# Fitting a minibinder to a HEPN domain-containing protein

A tyrosine, with its broad ring and polar tip, stands out on the helical surface of the target, a HEPN domain-containing protein from Aestuariivivens.

Target sequence: MKNQSTQLFEKAFKNLTEANKELYRPEEDIIAYSICKNSQMAIMNFLKGYLSKRGVNPDAYKTIDQLFDKCKTLNKNFEKIDLSNLNCTNHEMDSRYCHEVSKINTCFATANNLYAFLKDEKELTS

Starting minibinder, 78 residues: SEVEALEEAGKLDPESLKNDPALKIVKKVPPRLENAEAYLVEDGDRYYRVLFLKQPGSPRWNDLVIEVSREEFERAIA

All structures here are computed, and every verdict on binding comes from prediction rather than measurement.

That tyrosine, target Tyr24, initially lies against the binder's Ala38 and Arg49. Binder strands cover the neighbouring helical surface, while a loop carrying Arg32 and Leu33 reaches target Leu23. Every substitution is in the binder, and each variant is made from, and compared with, the best design so far.

## 1. Positions 51 and 53

What happens with alanine in place of Leu51 and glutamate in place of Leu53?

Prediction: Predicted binding is reduced. In the third strand, position 51 loses its packing against target Phe108, while position 53 keeps target Ala109 but loses Asn112. Less hydrophobic cover, with no new hydrogen bond to compensate, may be the cost.

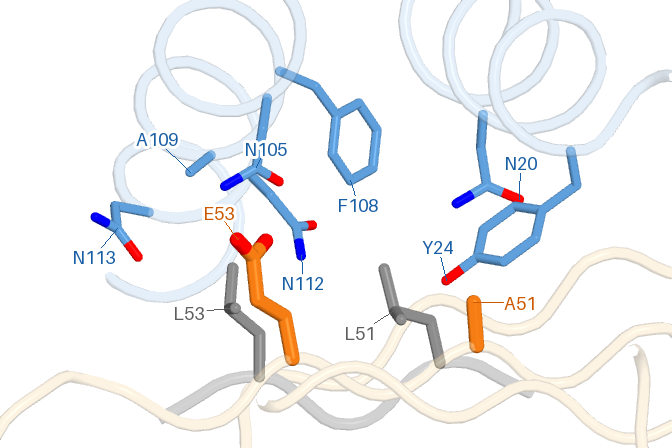
Alanine in place of Leu51 and glutamate in place of Leu53 near target Phe108, Ala109 and Asn112, with old side chains gray, new ones orange and target residues blue. Throughout, dashed lines are the polar contacts of just the one model drawn; the description keeps to bonds found in a majority of the models.

## 2. Positions 7 and 72

What about isoleucine in place of Glu7 and valine in place of Glu72?

Prediction: This is a poorer predicted binder. The glutamates, in the first and third helices, form salt bridges with target Lys119 and Lys21 respectively. Their hydrophobic replacements cannot pair with a charge and find no lasting contact.

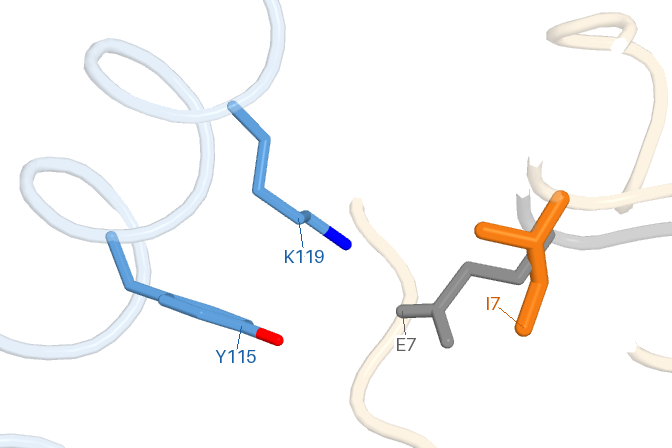
Isoleucine in place of Glu7, with target Tyr115 and Lys119.

## 3. Positions 31 and 60

How does the design fare with phenylalanine in place of Pro31 and lysine in place of Arg60?

Prediction: Predicted binding is improved, and both loop substitutions carry forward. Phe31 rests against target Leu23 and Tyr24, which proline only grazes. Lys60 forms a salt bridge with target Asp120, whereas arginine has no stable partner. Elsewhere, binder Glu8 gains a backbone hydrogen bond with target Lys122. Either substitution could account for the gain.

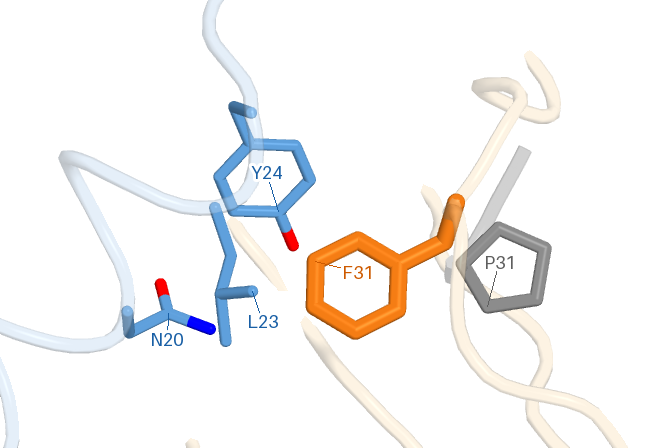
Phenylalanine in place of Pro31, with target Leu23 and Tyr24.

## 4. Positions 49 and 65

What follows from valine in place of Arg49 and phenylalanine in place of Val65?

Prediction: Predicted binding is greatly reduced. Beforehand, these strand residues respectively lean on target Tyr24 and brush Phe13. The variant cannot be placed reliably on the target, so its contacts offer no explanation.

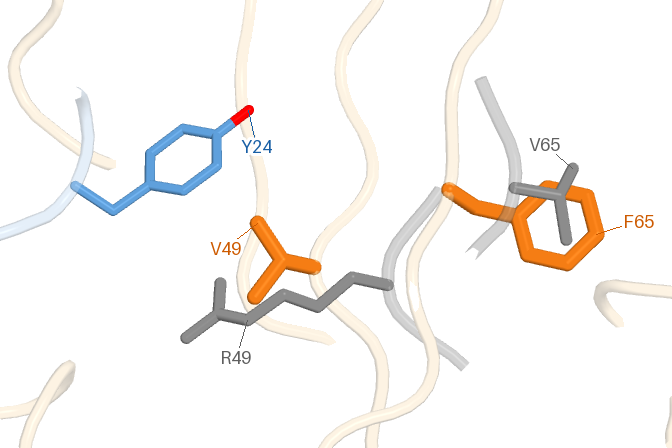
Valine in place of Arg49 and phenylalanine in place of Val65, with target Tyr24.

## 5. Positions 29 and 32

What if the loop carries leucine in place of Val29 and proline in place of Arg32?

Prediction: The variant is a much poorer predicted binder. Position 29 still meets target Tyr24, and Pro32 still meets target Leu23 and Ile30. However, arginine's hydrogen bonds to the target backbone at Leu23 and Arg25 disappear, a plausible cause, since proline has no hydrogen bond donor.

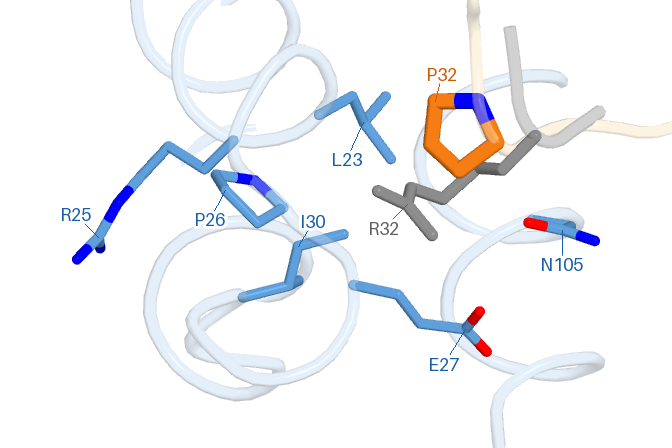
Proline in place of Arg32, with target Leu23, Arg25 and Ile30.

## 6. Positions 33 and 64

What comes of tyrosine in place of Leu33 and phenylalanine in place of Leu64?

Prediction: Predicted binding is sharply reduced. Leu64, in the fourth strand, nestles among target Phe13, Leu16, Asn20 and Tyr115. Phenylalanine also reaches target Thr17 and Phe108, but neighbouring binder Asp63 loses its backbone hydrogen bond with target Lys119. Position 33 loses target Phe108 while gaining Leu23 and Val101. The larger rings may disturb how the binder sits.

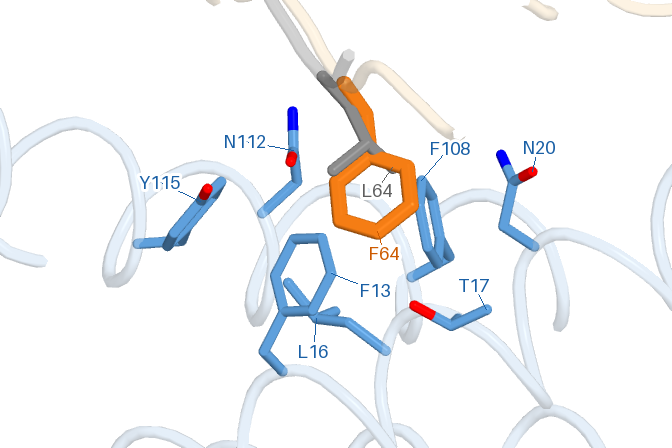
Phenylalanine in place of Leu64, with target Phe13, Leu16, Phe108 and Tyr115.

## 7. Positions 31 and 64

How about valine in place of Phe31 and arginine in place of Leu64?

Prediction: A far poorer predicted binder results. No dependable arrangement of the complex emerges. A charge probably suits Leu64's largely hydrophobic pocket badly, though the ring against target Leu23 and Tyr24 is removed too.

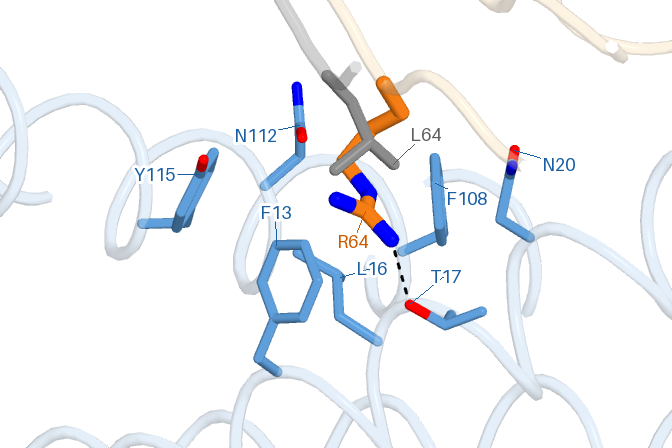
Arginine in place of Leu64, with target Phe13, Leu16 and Tyr115.

## 8. Positions 32 and 33

What is the effect of tyrosine in place of Arg32 and isoleucine in place of Leu33?

Prediction: Predicted binding is greatly reduced. Ile33 preserves contact with target Asn105 and Phe108. Tyr32 lies against target Leu23, Glu27 and Ile30 but lacks arginine's hydrogen bonds to the backbone, suggesting that packing alone cannot replace them.

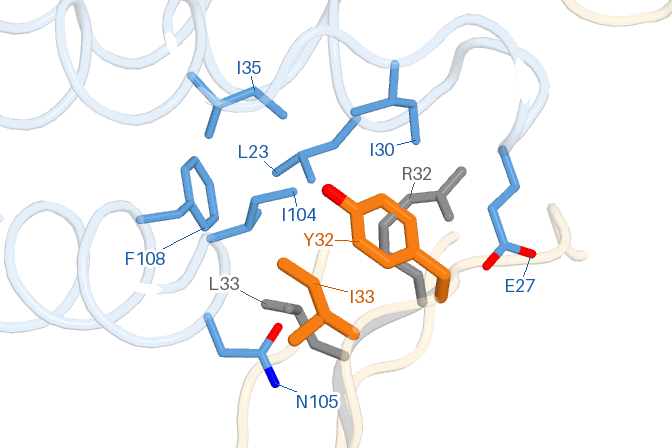
Tyrosine in place of Arg32 and isoleucine in place of Leu33, with target Leu23, Glu27, Ile30 and Phe108.

## 9. Positions 60 and 62

What happens with phenylalanine in place of Lys60 and isoleucine in place of Asn62?

Prediction: This is a much poorer predicted binder. Its position on the target is uncertain. Neither new side chain could reproduce Lys60's salt bridge with target Asp120 or fourth-strand Asn62's hydrogen bond with target Asn113, which may explain the drop.

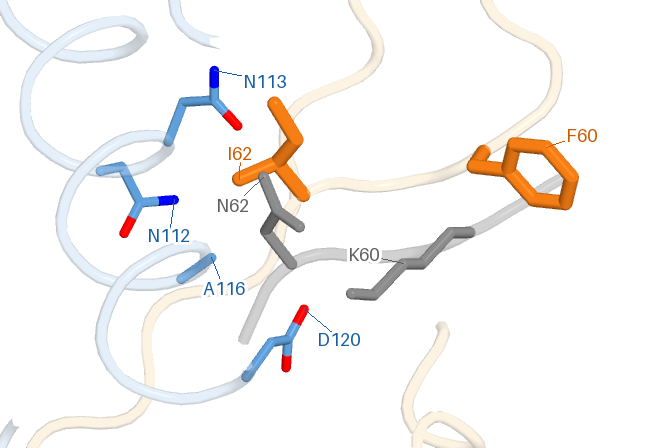
Phenylalanine in place of Lys60 and isoleucine in place of Asn62, with target Asn113 and Asp120.

## 10. Positions 32 and 64

What about glutamate in place of Arg32 and methionine in place of Leu64?

Prediction: Predicted binding is strongly reduced. The complex has no trustworthy model. Glutamate cannot donate arginine's hydrogen bonds, and unbranched methionine may fit the leucine pocket differently, but their effects cannot be separated.

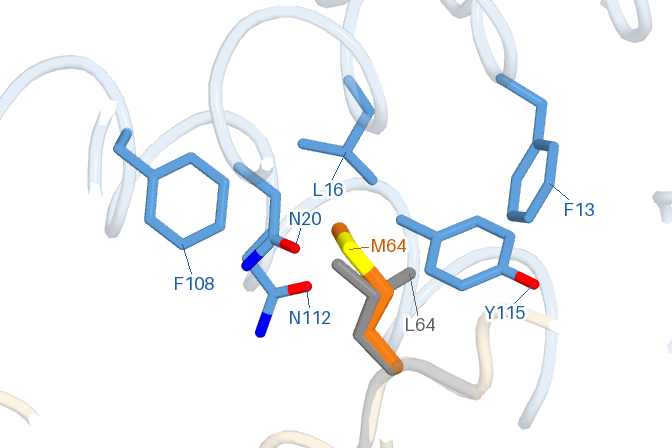
Methionine in place of Leu64, overlaid on the earlier design's pose, with target Phe13, Leu16 and Tyr115.

## 11. Positions 31 and 49

How does the design respond to tyrosine in place of Phe31 and glutamine in place of Arg49?

Prediction: It becomes a far poorer predicted binder. Both positions keep touching target Tyr24, and Tyr31 adds a hydrogen bond to target Asn20. Binder Glu8 loses its bond with target Lys122, but the contacts do little to explain so large a drop.

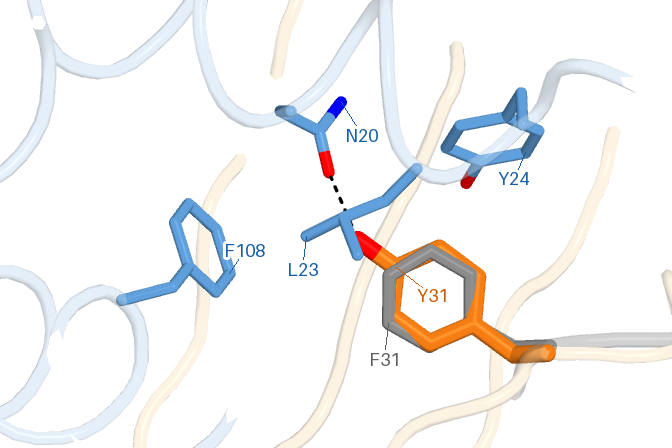
Tyrosine in place of Phe31, with target Asn20, Leu23 and Tyr24.

## 12. Positions 31 and 55

What follows from serine in place of Phe31 and threonine in place of Gln55?

Prediction: Predicted binding is reduced. Ser31 hydrogen-bonds to target Tyr24, but binder positions 31 and 32 both stop packing against target Leu23, perhaps leaving it too exposed. Binder Glu8 also loses its bond with target Lys122. Loop position 55 has no persistent contact before or after.

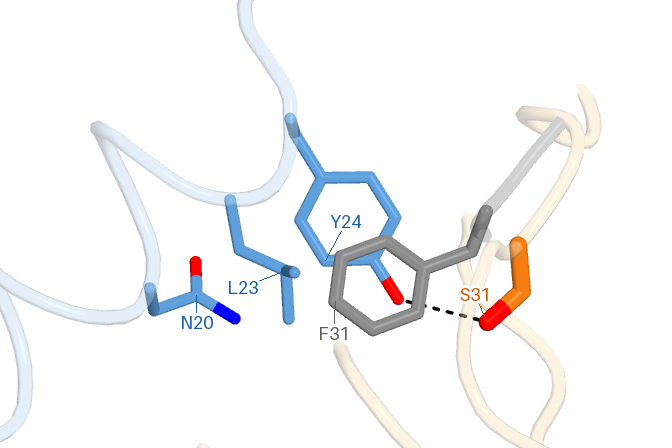
Serine in place of Phe31, with target Leu23 and Tyr24.

## 13. Positions 7 and 38

What comes of arginine in place of Glu7 and methionine in place of Ala38?

Prediction: The result is a much poorer predicted binder. Met38, in the second strand, stays against target Tyr24, while position 7 loses its salt bridge with target Lys119. Charge repulsion or methionine's bulk may outweigh gains elsewhere, including a hydrogen bond from binder Arg49 to target Asn20.

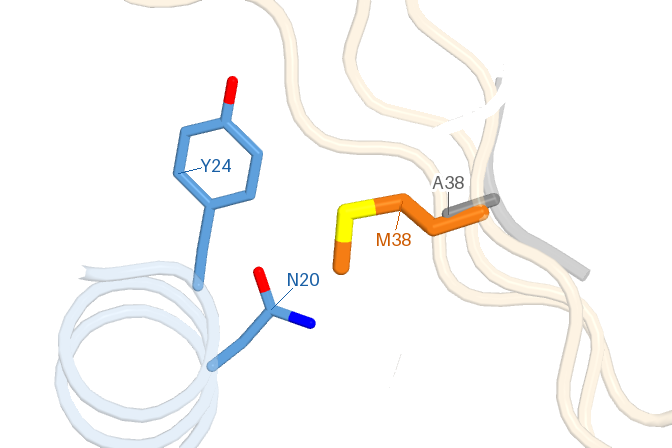
Methionine in place of Ala38, with target Asn20 and Tyr24.

## 14. Positions 29 and 64

What if the binder has alanine in place of Val29 and proline in place of Leu64?

Prediction: Predicted binding is greatly reduced. No convincing placement is found. Proline probably distorts the fourth strand and underfills the pocket, while alanine offers target Tyr24 less surface than valine does.

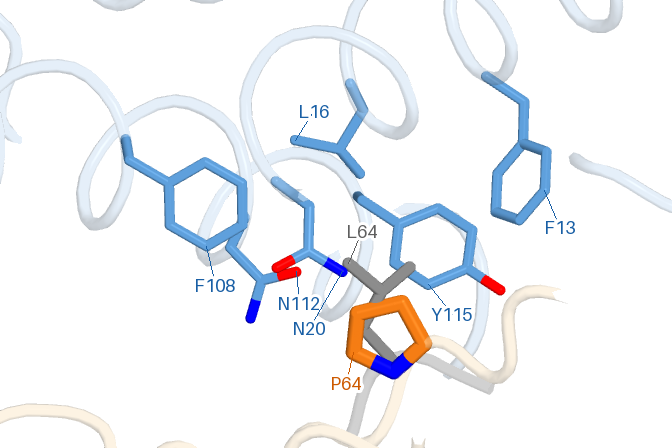
Proline in place of Leu64, with target Phe13, Leu16 and Tyr115.

## 15. Positions 31 and 32

How about tryptophan in place of both Phe31 and Arg32?

Prediction: This variant is a far poorer predicted binder. The rings retain the earlier packing partners, and Trp32 adds target Ile104. Yet the hydrogen bonds to the target backbone at Leu23 and Arg25 vanish again, a likely contributor.

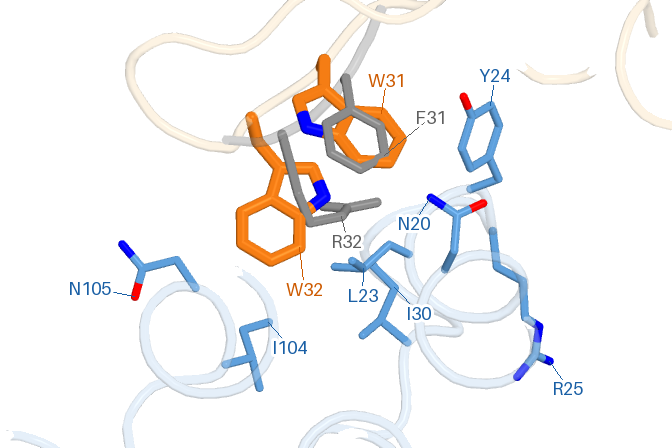
Tryptophan in place of both Phe31 and Arg32, with target Leu23, Tyr24, Arg25 and Ile104.

## 16. Positions 49 and 62

What is the effect of serine in place of both Arg49 and Asn62?

Prediction: Predicted binding is reduced. Ser49 scarcely reaches target Tyr24. Ser62 hydrogen-bonds to target Asn112 instead of Asn113 and loses Ala116. Serine may be too short at either strand position.

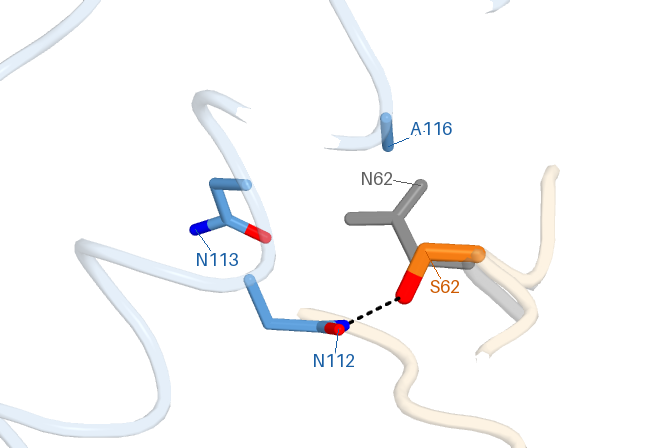
Serine in place of Asn62, with target Asn112, Asn113 and Ala116.

## 17. Positions 31 and 51

What happens with alanine in place of Phe31 and asparagine in place of Leu51?

Prediction: This is a better predicted binder, and it becomes the best design so far. Position 31 gives up its packing, and position 51 leaves target Phe108. In return, binder Asn51 and Arg49 hydrogen-bond to target Asn20, and binder Arg32 shifts its packing from target Ile30 to Tyr24. These new bonds may supply what Ala51 lacks in variant 1.

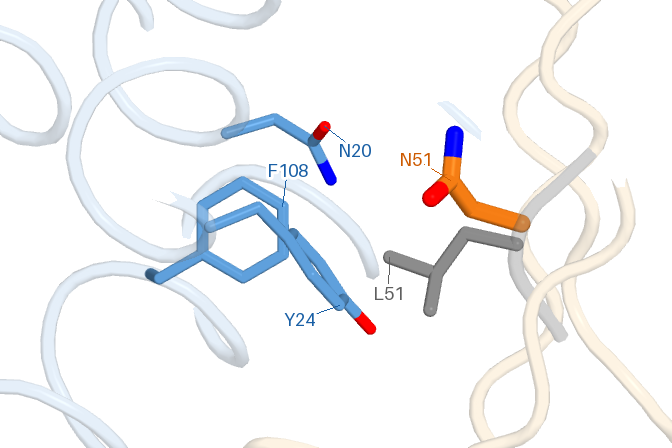
Asparagine in place of Leu51, with target Asn20, Tyr24 and Phe108.

## 18. Positions 49 and 62

What about lysine in place of Arg49 and aspartate in place of Asn62?

Prediction: Predicted binding is improved, and both substitutions are kept. Lys49 retains the hydrogen bond to target Asn20 and adds packing against Tyr24. Asp62 preserves asparagine's contacts with target Asn113 and Ala116. The added packing may help, though neither substitution is tested alone.

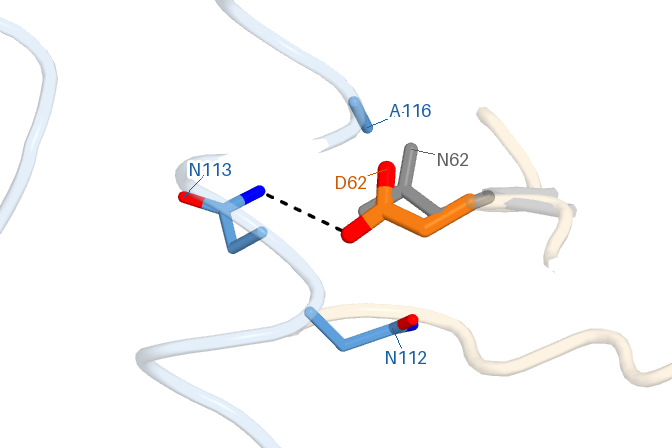
Aspartate in place of Asn62, with target Asn113 and Ala116.

## What this target wants from a binder

Variant 18 is the best overall, a far better predicted binder than the start, with a confidently modelled interface. It carries Ala31, Lys49, Asn51, Lys60 and Asp62.

Final sequence: SEVEALEEAGKLDPESLKNDPALKIVKKVPARLENAEAYLVEDGDRYYKVNFLKQPGSPKWDDLVIEVSREEFERAIA

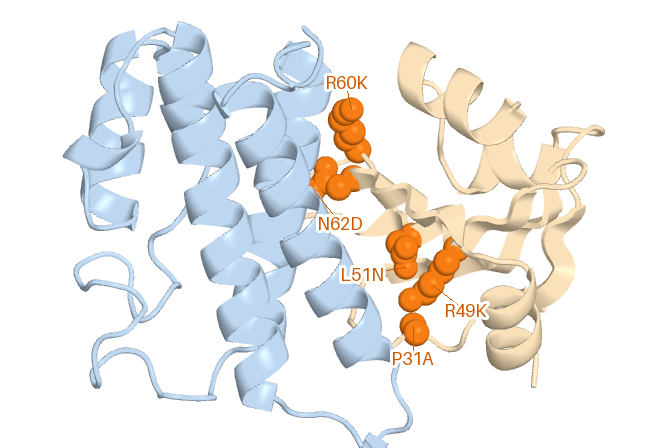
The final complex, with the target pale blue, the binder pale orange and side chains that differ from the start as orange spheres.

Because substitutions come in pairs, lessons about single positions are inferences. The predictions most consistently favor keeping binder Arg32, which hydrogen-bonds to the target backbone at Leu23 and Arg25, and binder Leu64, which fits among target Phe13, Leu16, Asn20 and Tyr115.

Around these anchors, they favor hydrophobic side chains of modest size: binder Val29 and Ala38 against target Tyr24, and binder Leu33 and Leu53 against target Phe108. Position 31 needs no ring when Asn51 is present.

They also favor matched polar partners: binder Lys49 and Asn51 for target Asn20, binder Asp62 for target Asn113, binder Lys60 for target Asp120, and binder Glu7 and Asp63 for target Lys119.

The predictions disfavor trading salt bridges for hydrophobic side chains, putting a short or uncharged residue at position 49, and giving up Arg32 or Leu64, even for a ring that touches more of the target.